Target, the putative RNA-binding protein YbcJ from Escherichia coli: MATFSLGKHPHVELCDLLKLEGWSESGAQAKIAIAEGQVKVDGAVETRKRCKIVAGQTVSFAGHSVQVVA

Starting design, a minibinder of 82 residues: MFEYLHELLEKGDKESIEEAAWVFLVNIDEAIKNEEDLEKAIYFARVLIRALKNSKSPKMKRIRRVIKRLYRRFKRELRRRQ

Computed backbone of the complex, before any changes:
């Protein structure tokens, strides 16, 4: 499974993760995808655009997935 | 945001460049309010693409590709306004 390293950051917001991974073309598209229920966190639909994602969680969207790691 | 990006890129060390890339990607779409901001976005994208050219980090290589895609989009948008 692909990984996303938080580096020195304690978390990343869900909409920012989509932007940083390049899974969305823009911040607006990322927020729309989340609000429409197209993004899952740990297997469950997450609609909060600014949900804080921490190490150990898995995020998936449109056939892509990453495990967030420290 | 553009002032902070400038400060980070002036330091130029690896960690500052990587932080600049993160800050750019997270904030740039909301930071563009007018054509002047769009021109600044194109400038910083170009600087970041060059600064990350030799990175061995898979994360930074992926981030560089995302910035390149944004750079192309911003250039198309600027041309459309002209």
């Amino acid at each position: 499974m692909a990984t996303f390293s938080l580096g020195k950051h304690p978390h990343v917001e869900l909409c920012d993760l989509l932007k940083l991974e390049g899974w969305s073309e823009s911040g607006a598209q990322a927020k729309i995808a989340i609000a429409e229920g197209q993004v899952k966190v740990d297997g469950a639909v997450e609609t909060r655009k600014r949900c804080k994602i921490v190490a150990g969680q898995t995020v998936s969207f449109a056939g892509h997935s990453v495990q967030v790691v420290a | 945001m553009f002032e902070y990006l400038h400060e980070l890129l002036e330091k130029g060390d690896k960690e500052s460049i990587e932080e600049a890339a993160w800050v750019f990607l997270v904030n740039i779409d909301e930071a563009i309010k007018n054509e002047e901001d769009l021109e600044k976005a194109i400038y910083f994208a170009r600087v970041l693409i060059r600064a990350l050219k030799n990175s061995k980090s898979p994360k930074m290589k992926r981030i560089r590709r995302v910035i390149k895609r944004l750079y192309r989009r911003f250039k198309r948008e600027l041309r459309r306004r002209q």

The site ran from the target's N-terminal strand and loop to the helix bearing Asp16, Lys19 and Leu20, and on to Lys31. Binder helix 2 laid Trp22, Leu25 and Val26 against target Leu20, with acidic side chains on either flank. Binder helix 4 added polar contacts through Lys59, Arg62 and Arg69.

All structures and effects on binding described here were computed, and none was measured in a laboratory. Each variant was compared with the running best, initially the starting design.

## Variant 1: Trp22Arg

Binder Trp22 rested against target Phe4, His9, Val12 and Leu20. Variant Trp22Arg behaved in the prediction as a compromised binder. Arginine still reached His9 and Leu20 but lost Phe4 and Val12, and binder Glu19 lost its polar links to the target. A narrow, charged side chain was probably a poor cover for this largely hydrophobic patch.

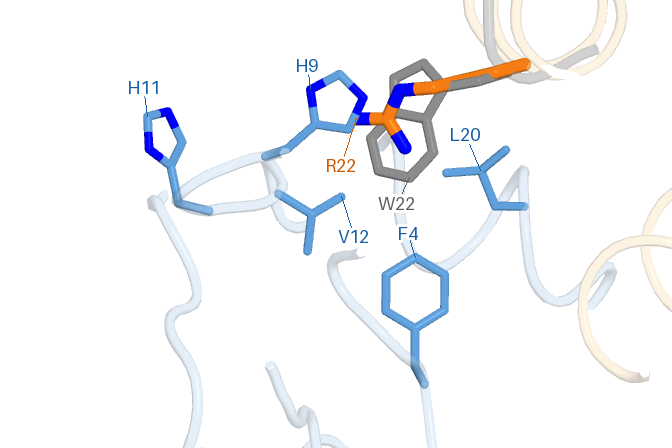
Trp22Arg, with the old side chain in gray, the new one in orange, and target Phe4, His9, His11, Val12 and Leu20 in blue. Only one of the repeated predictions is pictured each time, with dashes for its possible hydrogen bonds; the text goes by what most predictions agree on, which may be fewer bonds.

## Variant 2: Val26Asp

Binder Val26 lay against target Asp16 and Leu20, and its backbone hydrogen-bonded to target Lys19. Grafting Val26Asp onto the running best greatly loosened its predicted grip. The binder could no longer be placed reliably on the target. Aspartate would plausibly be repelled by Asp16 and costly to strip of water beside Leu20.

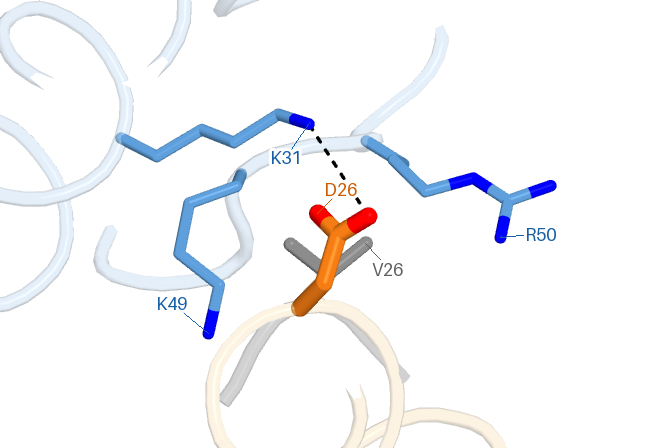
Val26Asp, with the old binder laid onto the new pose and target Lys31, Lys49 and Arg50 drawn.

## Variant 3: Ile63Val

Ile63Val shortened a binder residue in helix 4 that only grazed target Leu20. Predicted binding was diminished by it. Valine made the same marginal contact, while binder Asp29, Arg62 and Arg69 each lost some packing against the target. The isoleucine may have mattered indirectly, by supporting the arrangement of the binding helices.

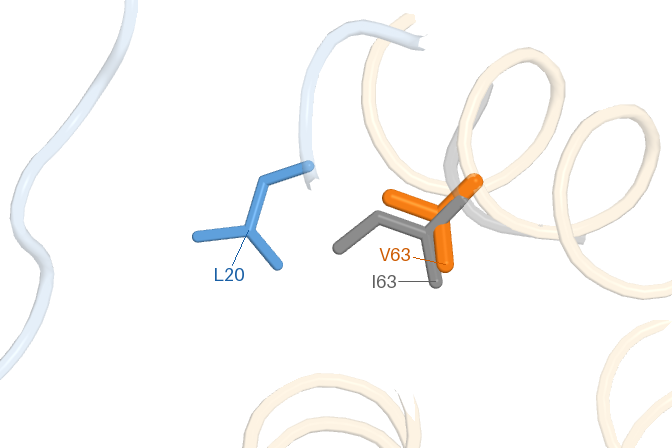
Ile63Val beside target Leu20.

## Variant 4: Arg69Thr

Binder Arg69 touched target Gly22, hydrogen-bonded to its backbone and formed a salt bridge with target Glu25. Variant Arg69Thr was modelled as a weaker binder. Threonine merely leaned on Glu25, and binder Asp29 lost its hold on target Ser26 and Gly27. In this design, the long arginine may have helped seat that end of the interface.

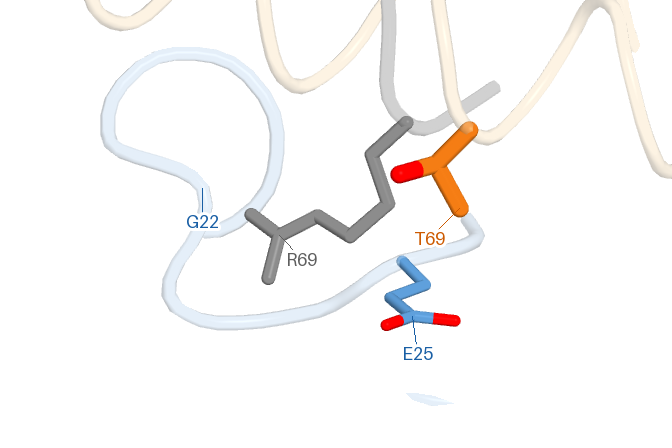
Arg69Thr with target Gly22 and Glu25.

## Variant 5: Arg69Asn

Arg69Asn put a short amide in place of the binder arginine that reached target Gly22 and Glu25. Grafting it onto the running best loosened the computed grip. Asparagine found no lasting partner, and binder Val26 slipped off target Leu20. The starting interface apparently could not make up for the arginine's missing contacts.

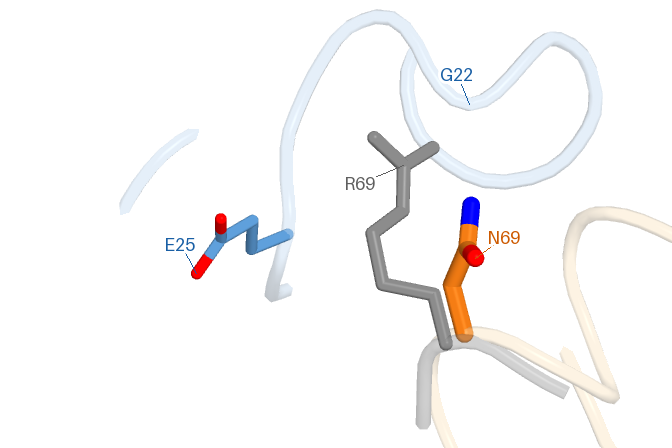
Arg69Asn with target Gly22 and Glu25.

## Variant 6: Glu19Tyr

Glu19Tyr replaced a binder residue in helix 2 that formed a salt bridge with target Lys8 and a hydrogen bond with target His9. Predicted binding was sharply diminished by it. No trustworthy arrangement of the complex emerged, so new contacts could not be read. Losing the charge while adding a bulky ring beside the target loop was a possible cause.

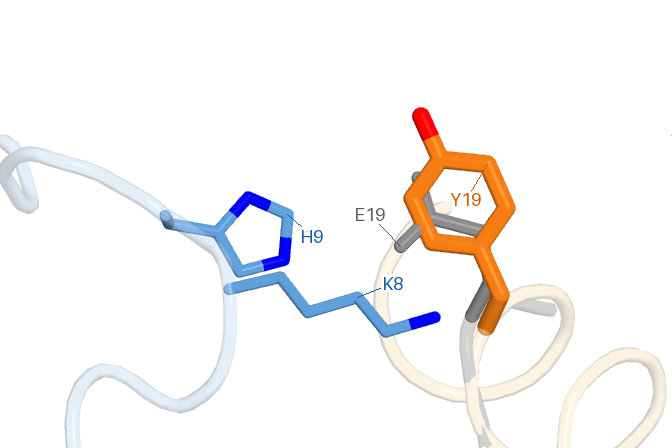
Glu19Tyr with target Lys8 and His9.

## Variant 7: Leu25Ile

Binder Leu25, in helix 2, sat against target Leu20. Variant Leu25Ile behaved in the prediction as an improved binder and became the running best. Isoleucine touched both Lys19 and Leu20 of the target, and binder Ile63 settled onto Leu20, although binder Asp29 and Val66 lost some packing. Since the two side chains are isomers, the gain probably came from shape, with branching nearer the backbone suiting the target helix.

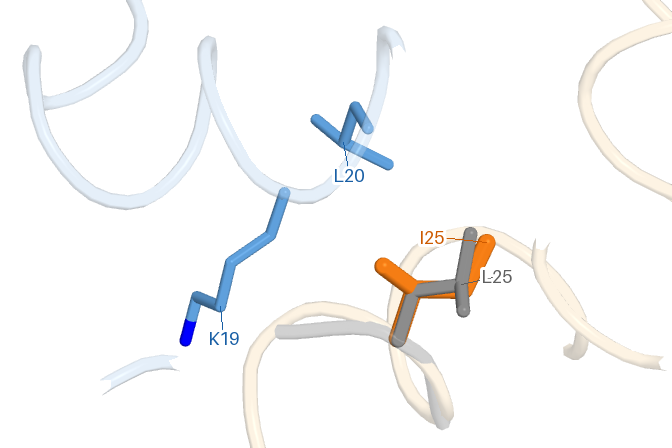
Leu25Ile with target Lys19 and Leu20.

## Variant 8: Glu19Gln

Binder Glu19 now lay along target Lys8, paired with its charge and hydrogen-bonded to target His9. Grafting Glu19Gln onto the running best loosened its predicted grip. Glutamine kept only the bond to His9, and binder Glu15 took up a salt bridge with Lys8. Because glutamine is close to glutamate in size, the result suggested that negative charge was useful at position 19 itself.

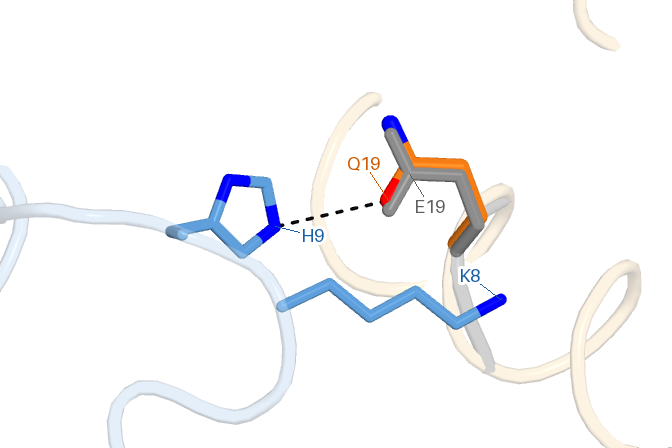
Glu19Gln with target Lys8 and His9.

## Variant 9: Asp29Glu

Asp29Glu lengthened a binder side chain in helix 2 that hydrogen-bonded to the backbone of target Gly27. Computed binding was enhanced by it, and the change was carried forward with Leu25Ile. Glutamate kept that bond, touched target Ser26 and formed a salt bridge with target Lys19. The extra methylene likely supplied useful reach, enough to outweigh the loss of the salt bridge between binder Glu19 and target Lys8.

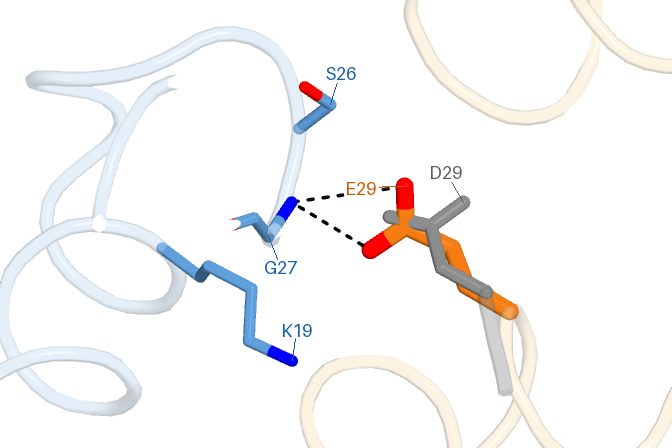
Asp29Glu with target Lys19, Ser26 and Gly27.

## Variant 10: Arg69Trp

In the new running best, binder Arg69 hydrogen-bonded to the backbones of target Gly22 and Ser24 and rested on target Glu25. Variant Arg69Trp was predicted to be a compromised binder. Tryptophan touched only Gly22, and binder Ile63 drew away from target Leu20. The large, rigid ring may have sat awkwardly against this polar loop.

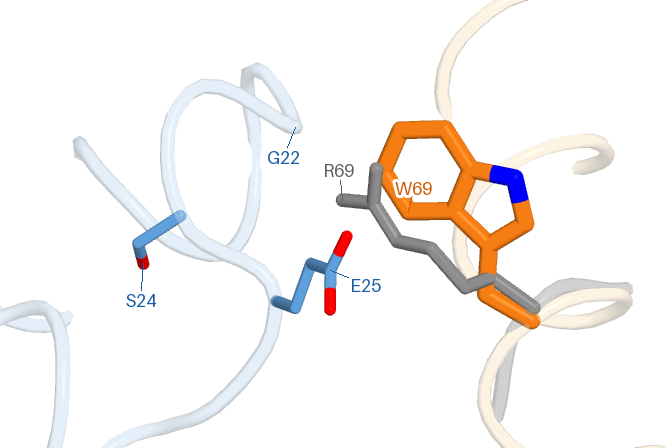
Arg69Trp with target Gly22, Ser24 and Glu25.

## Variant 11: Arg69Asn

Arg69Asn was revisited with Ile25 and Glu29 present in the binder, replacing the arginine that met target Gly22, Ser24 and Glu25. Grafting it onto the running best left the modelled grip about the same, and it was not kept. Asparagine again made no persistent contact, while binder Glu19 regained its salt bridge with target Lys8. The revised helix 2 had perhaps made the arginine less necessary.

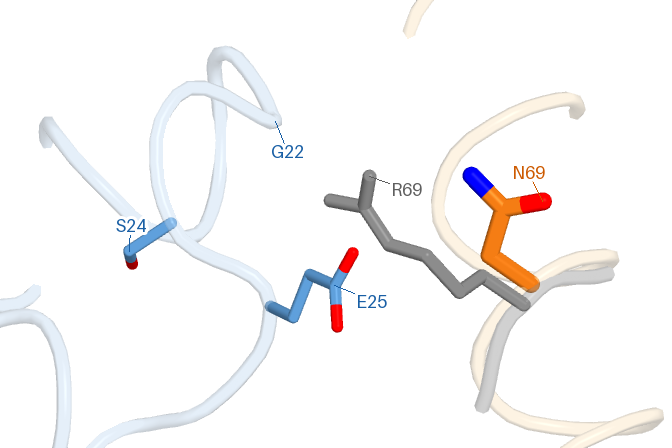
Arg69Asn with target Gly22, Ser24 and Glu25.

## Variant 12: Arg69Ile

Arg69Ile placed a hydrophobic residue where the binder arginine engaged the same target loop. Predicted binding was essentially unaffected, and arginine was retained. Isoleucine did not engage the target consistently, and binder Arg62 lost its packing against target Glu21. This suggested that tryptophan's penalty had come from its bulk more than from the missing hydrogen bonds.

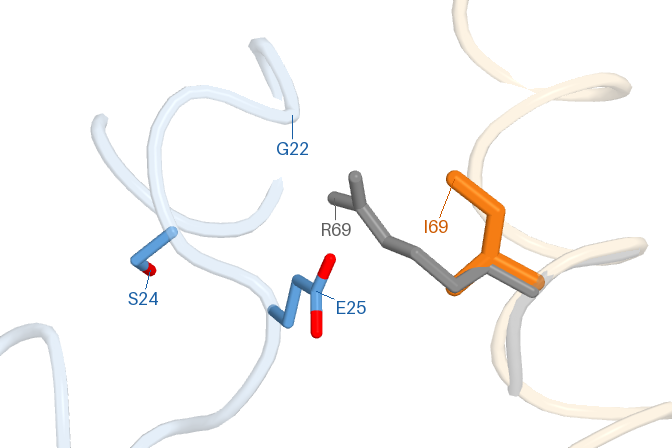
Arg69Ile with target Gly22, Ser24 and Glu25.

## Variant 13: Val26Leu

Binder Val26 still touched target Asp16 and Leu20, with its backbone bonded to target Lys19. Variant Val26Leu behaved in the prediction as a severely compromised binder. Leucine kept all these contacts, so they did not explain the drop. Among shifts elsewhere, binder Glu19, Glu30 and Ile63 lost their links to target His9, Lys31 and Leu20, respectively. A side chain forking farther from the backbone may have nudged the whole binder out of position.

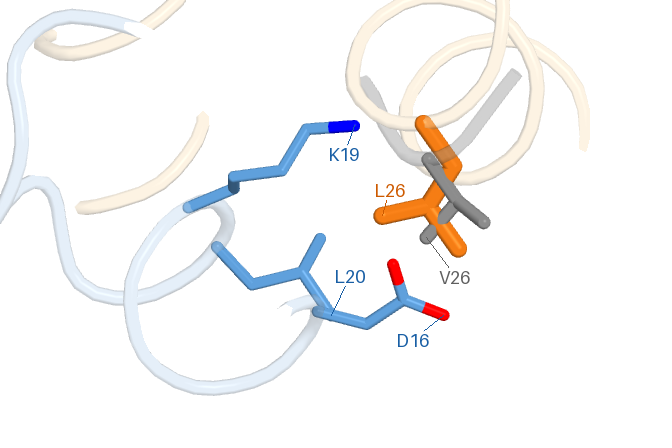
Val26Leu with target Asp16, Lys19 and Leu20.

## Variant 14: Trp22Tyr

Trp22Tyr put a smaller aromatic ring where the binder tryptophan covered target Phe4, His9, Val12 and Leu20. Grafting it onto the running best loosened the predicted grip. Tyrosine held only His9 and Leu20, and the salt bridge from binder Glu30 to target Lys31 disappeared, as did the contact of binder Ile63 with Leu20. This design seemed to depend on the indole's wider coverage.

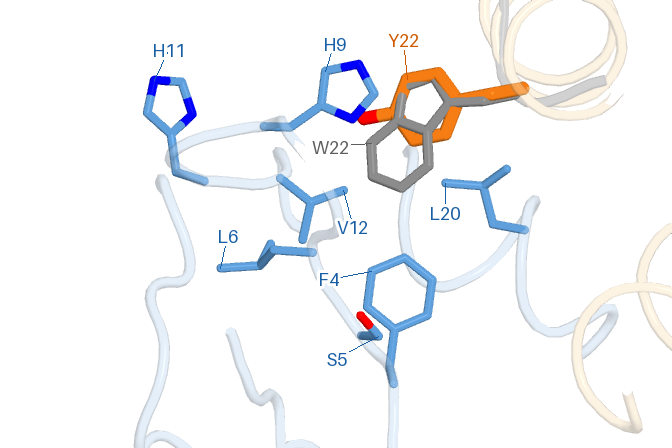
Trp22Tyr with nearby target residues, including Phe4, His9, Val12 and Leu20.

## Variant 15: Lys59Gln

Lys59Gln removed the charge from a binder residue in helix 4 that hydrogen-bonded to the backbone of target Ser5. Modelled binding was enhanced by it, and it joined the running best. Glutamine kept the bond and also nestled against target Phe4 and Ser5. Binder Trp22 reached target Leu6, binder Arg62 bonded to the backbone of target Thr3, and binder Arg69 formed a salt bridge with target Glu25. The shorter, neutral side chain probably allowed a closer approach to the target strand.

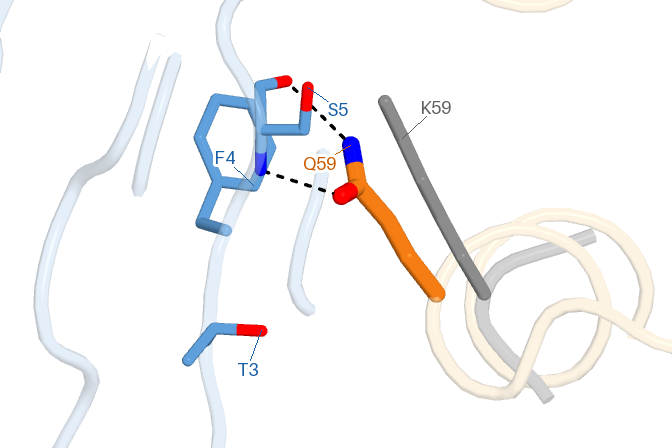
Lys59Gln with target Thr3, Phe4 and Ser5.

## Variant 16: Val26Lys

Val26Lys introduced a positive charge where the binder valine met target Asp16, Lys19 and Leu20. The variant was computed to be a slightly weaker binder. Lysine kept the Asp16 contact and the backbone bond to Lys19 but lost Leu20. Its flexible, unbranched chain and a charge complementary to Asp16 may have limited the cost.

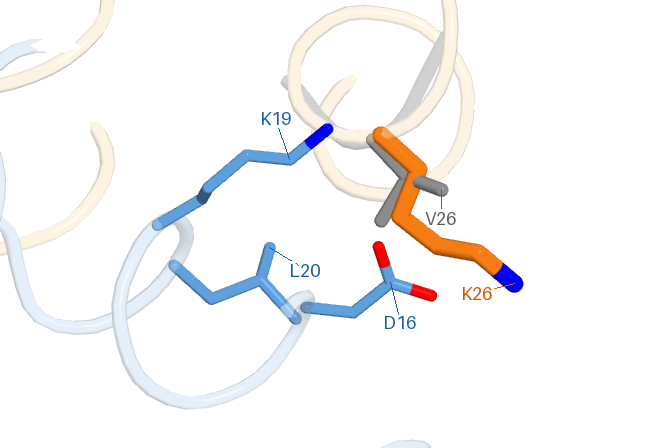
Val26Lys with target Asp16, Lys19 and Leu20.

## Variant 17: Trp22Tyr

With Gln59 in the binder, its Trp22 spanned target Phe4, Leu6, His9, Val12 and Leu20. Grafting Trp22Tyr onto this running best left its predicted grip roughly unchanged, and tryptophan stayed. Tyrosine again touched only His9 and Leu20, so its own contacts did not account for the different outcome. Possibly binder Gln59, by covering target Phe4, made the smaller ring tolerable.

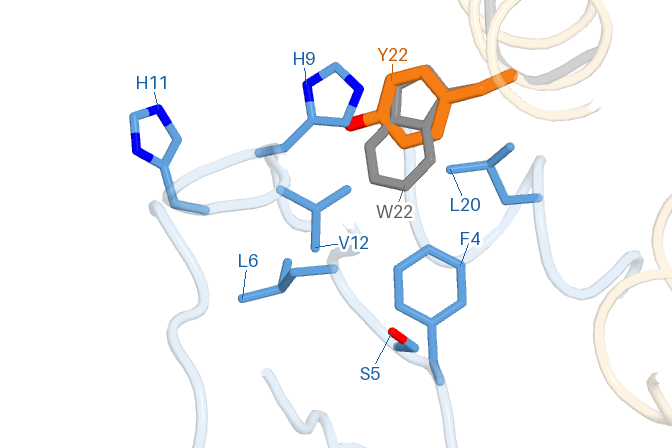
Trp22Tyr with nearby target residues, including Phe4, Leu6, His9, Val12 and Leu20.

## Variant 18: Arg69Thr

Arg69Thr now replaced a binder arginine that bonded to the backbones of target Gly22 and Ser24 and formed a salt bridge with target Glu25. Predicted binding was largely unaffected, and the running best stood. Threonine had no stable contact with the target. The same change had been unfavorable in the starting design, so the rest of the interface had presumably become able to hold without the arginine.

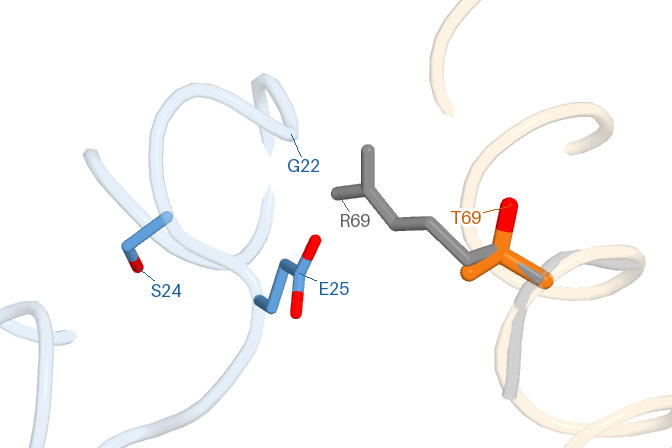
Arg69Thr with target Gly22, Ser24 and Glu25.

## The final design and the target's preferences

The best design overall combined Leu25Ile, Asp29Glu and Lys59Gln, and it ranked far above the starting design in predicted binding, with a confidently modelled interface.

Final sequence: MFEYLHELLEKGDKESIEEAAWVFIVNIEEAIKNEEDLEKAIYFARVLIRALKNSKSPQMKRIRRVIKRLYRRFKRELRRRQ

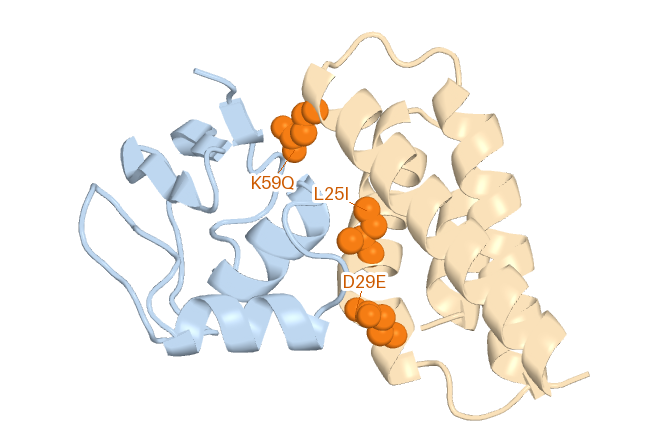
The whole final complex, with the target in pale blue, the binder in pale orange and the side chains that differ from the start as orange spheres.

The predictions favored a hydrophobic center on binder helix 2, gathered around target Leu20. Binder positions 25 and 26 did best with the beta-branched isoleucine and valine. At position 26, aspartate and even the seemingly conservative leucine were very costly, and lysine only slightly so. Tryptophan was the dependable choice at binder position 22, where arginine fared worse and tyrosine was tolerated only once Gln59 was present.

Around that center, the predictions favored polar side chains of suitable length and charge. On the binder, these were glutamate at 19, facing target Lys8 and His9; glutamate at 29, reaching target Ser26 and Gly27; and glutamine at 59, against target Phe4 and Ser5. They argued against glutamine and especially tyrosine at binder position 19, and against shortening binder Ile63 to valine. Binder Arg69 helped the starting design, but despite its extensive contacts it could later give way to smaller residues at little predicted cost, with bulky tryptophan the substitution to avoid.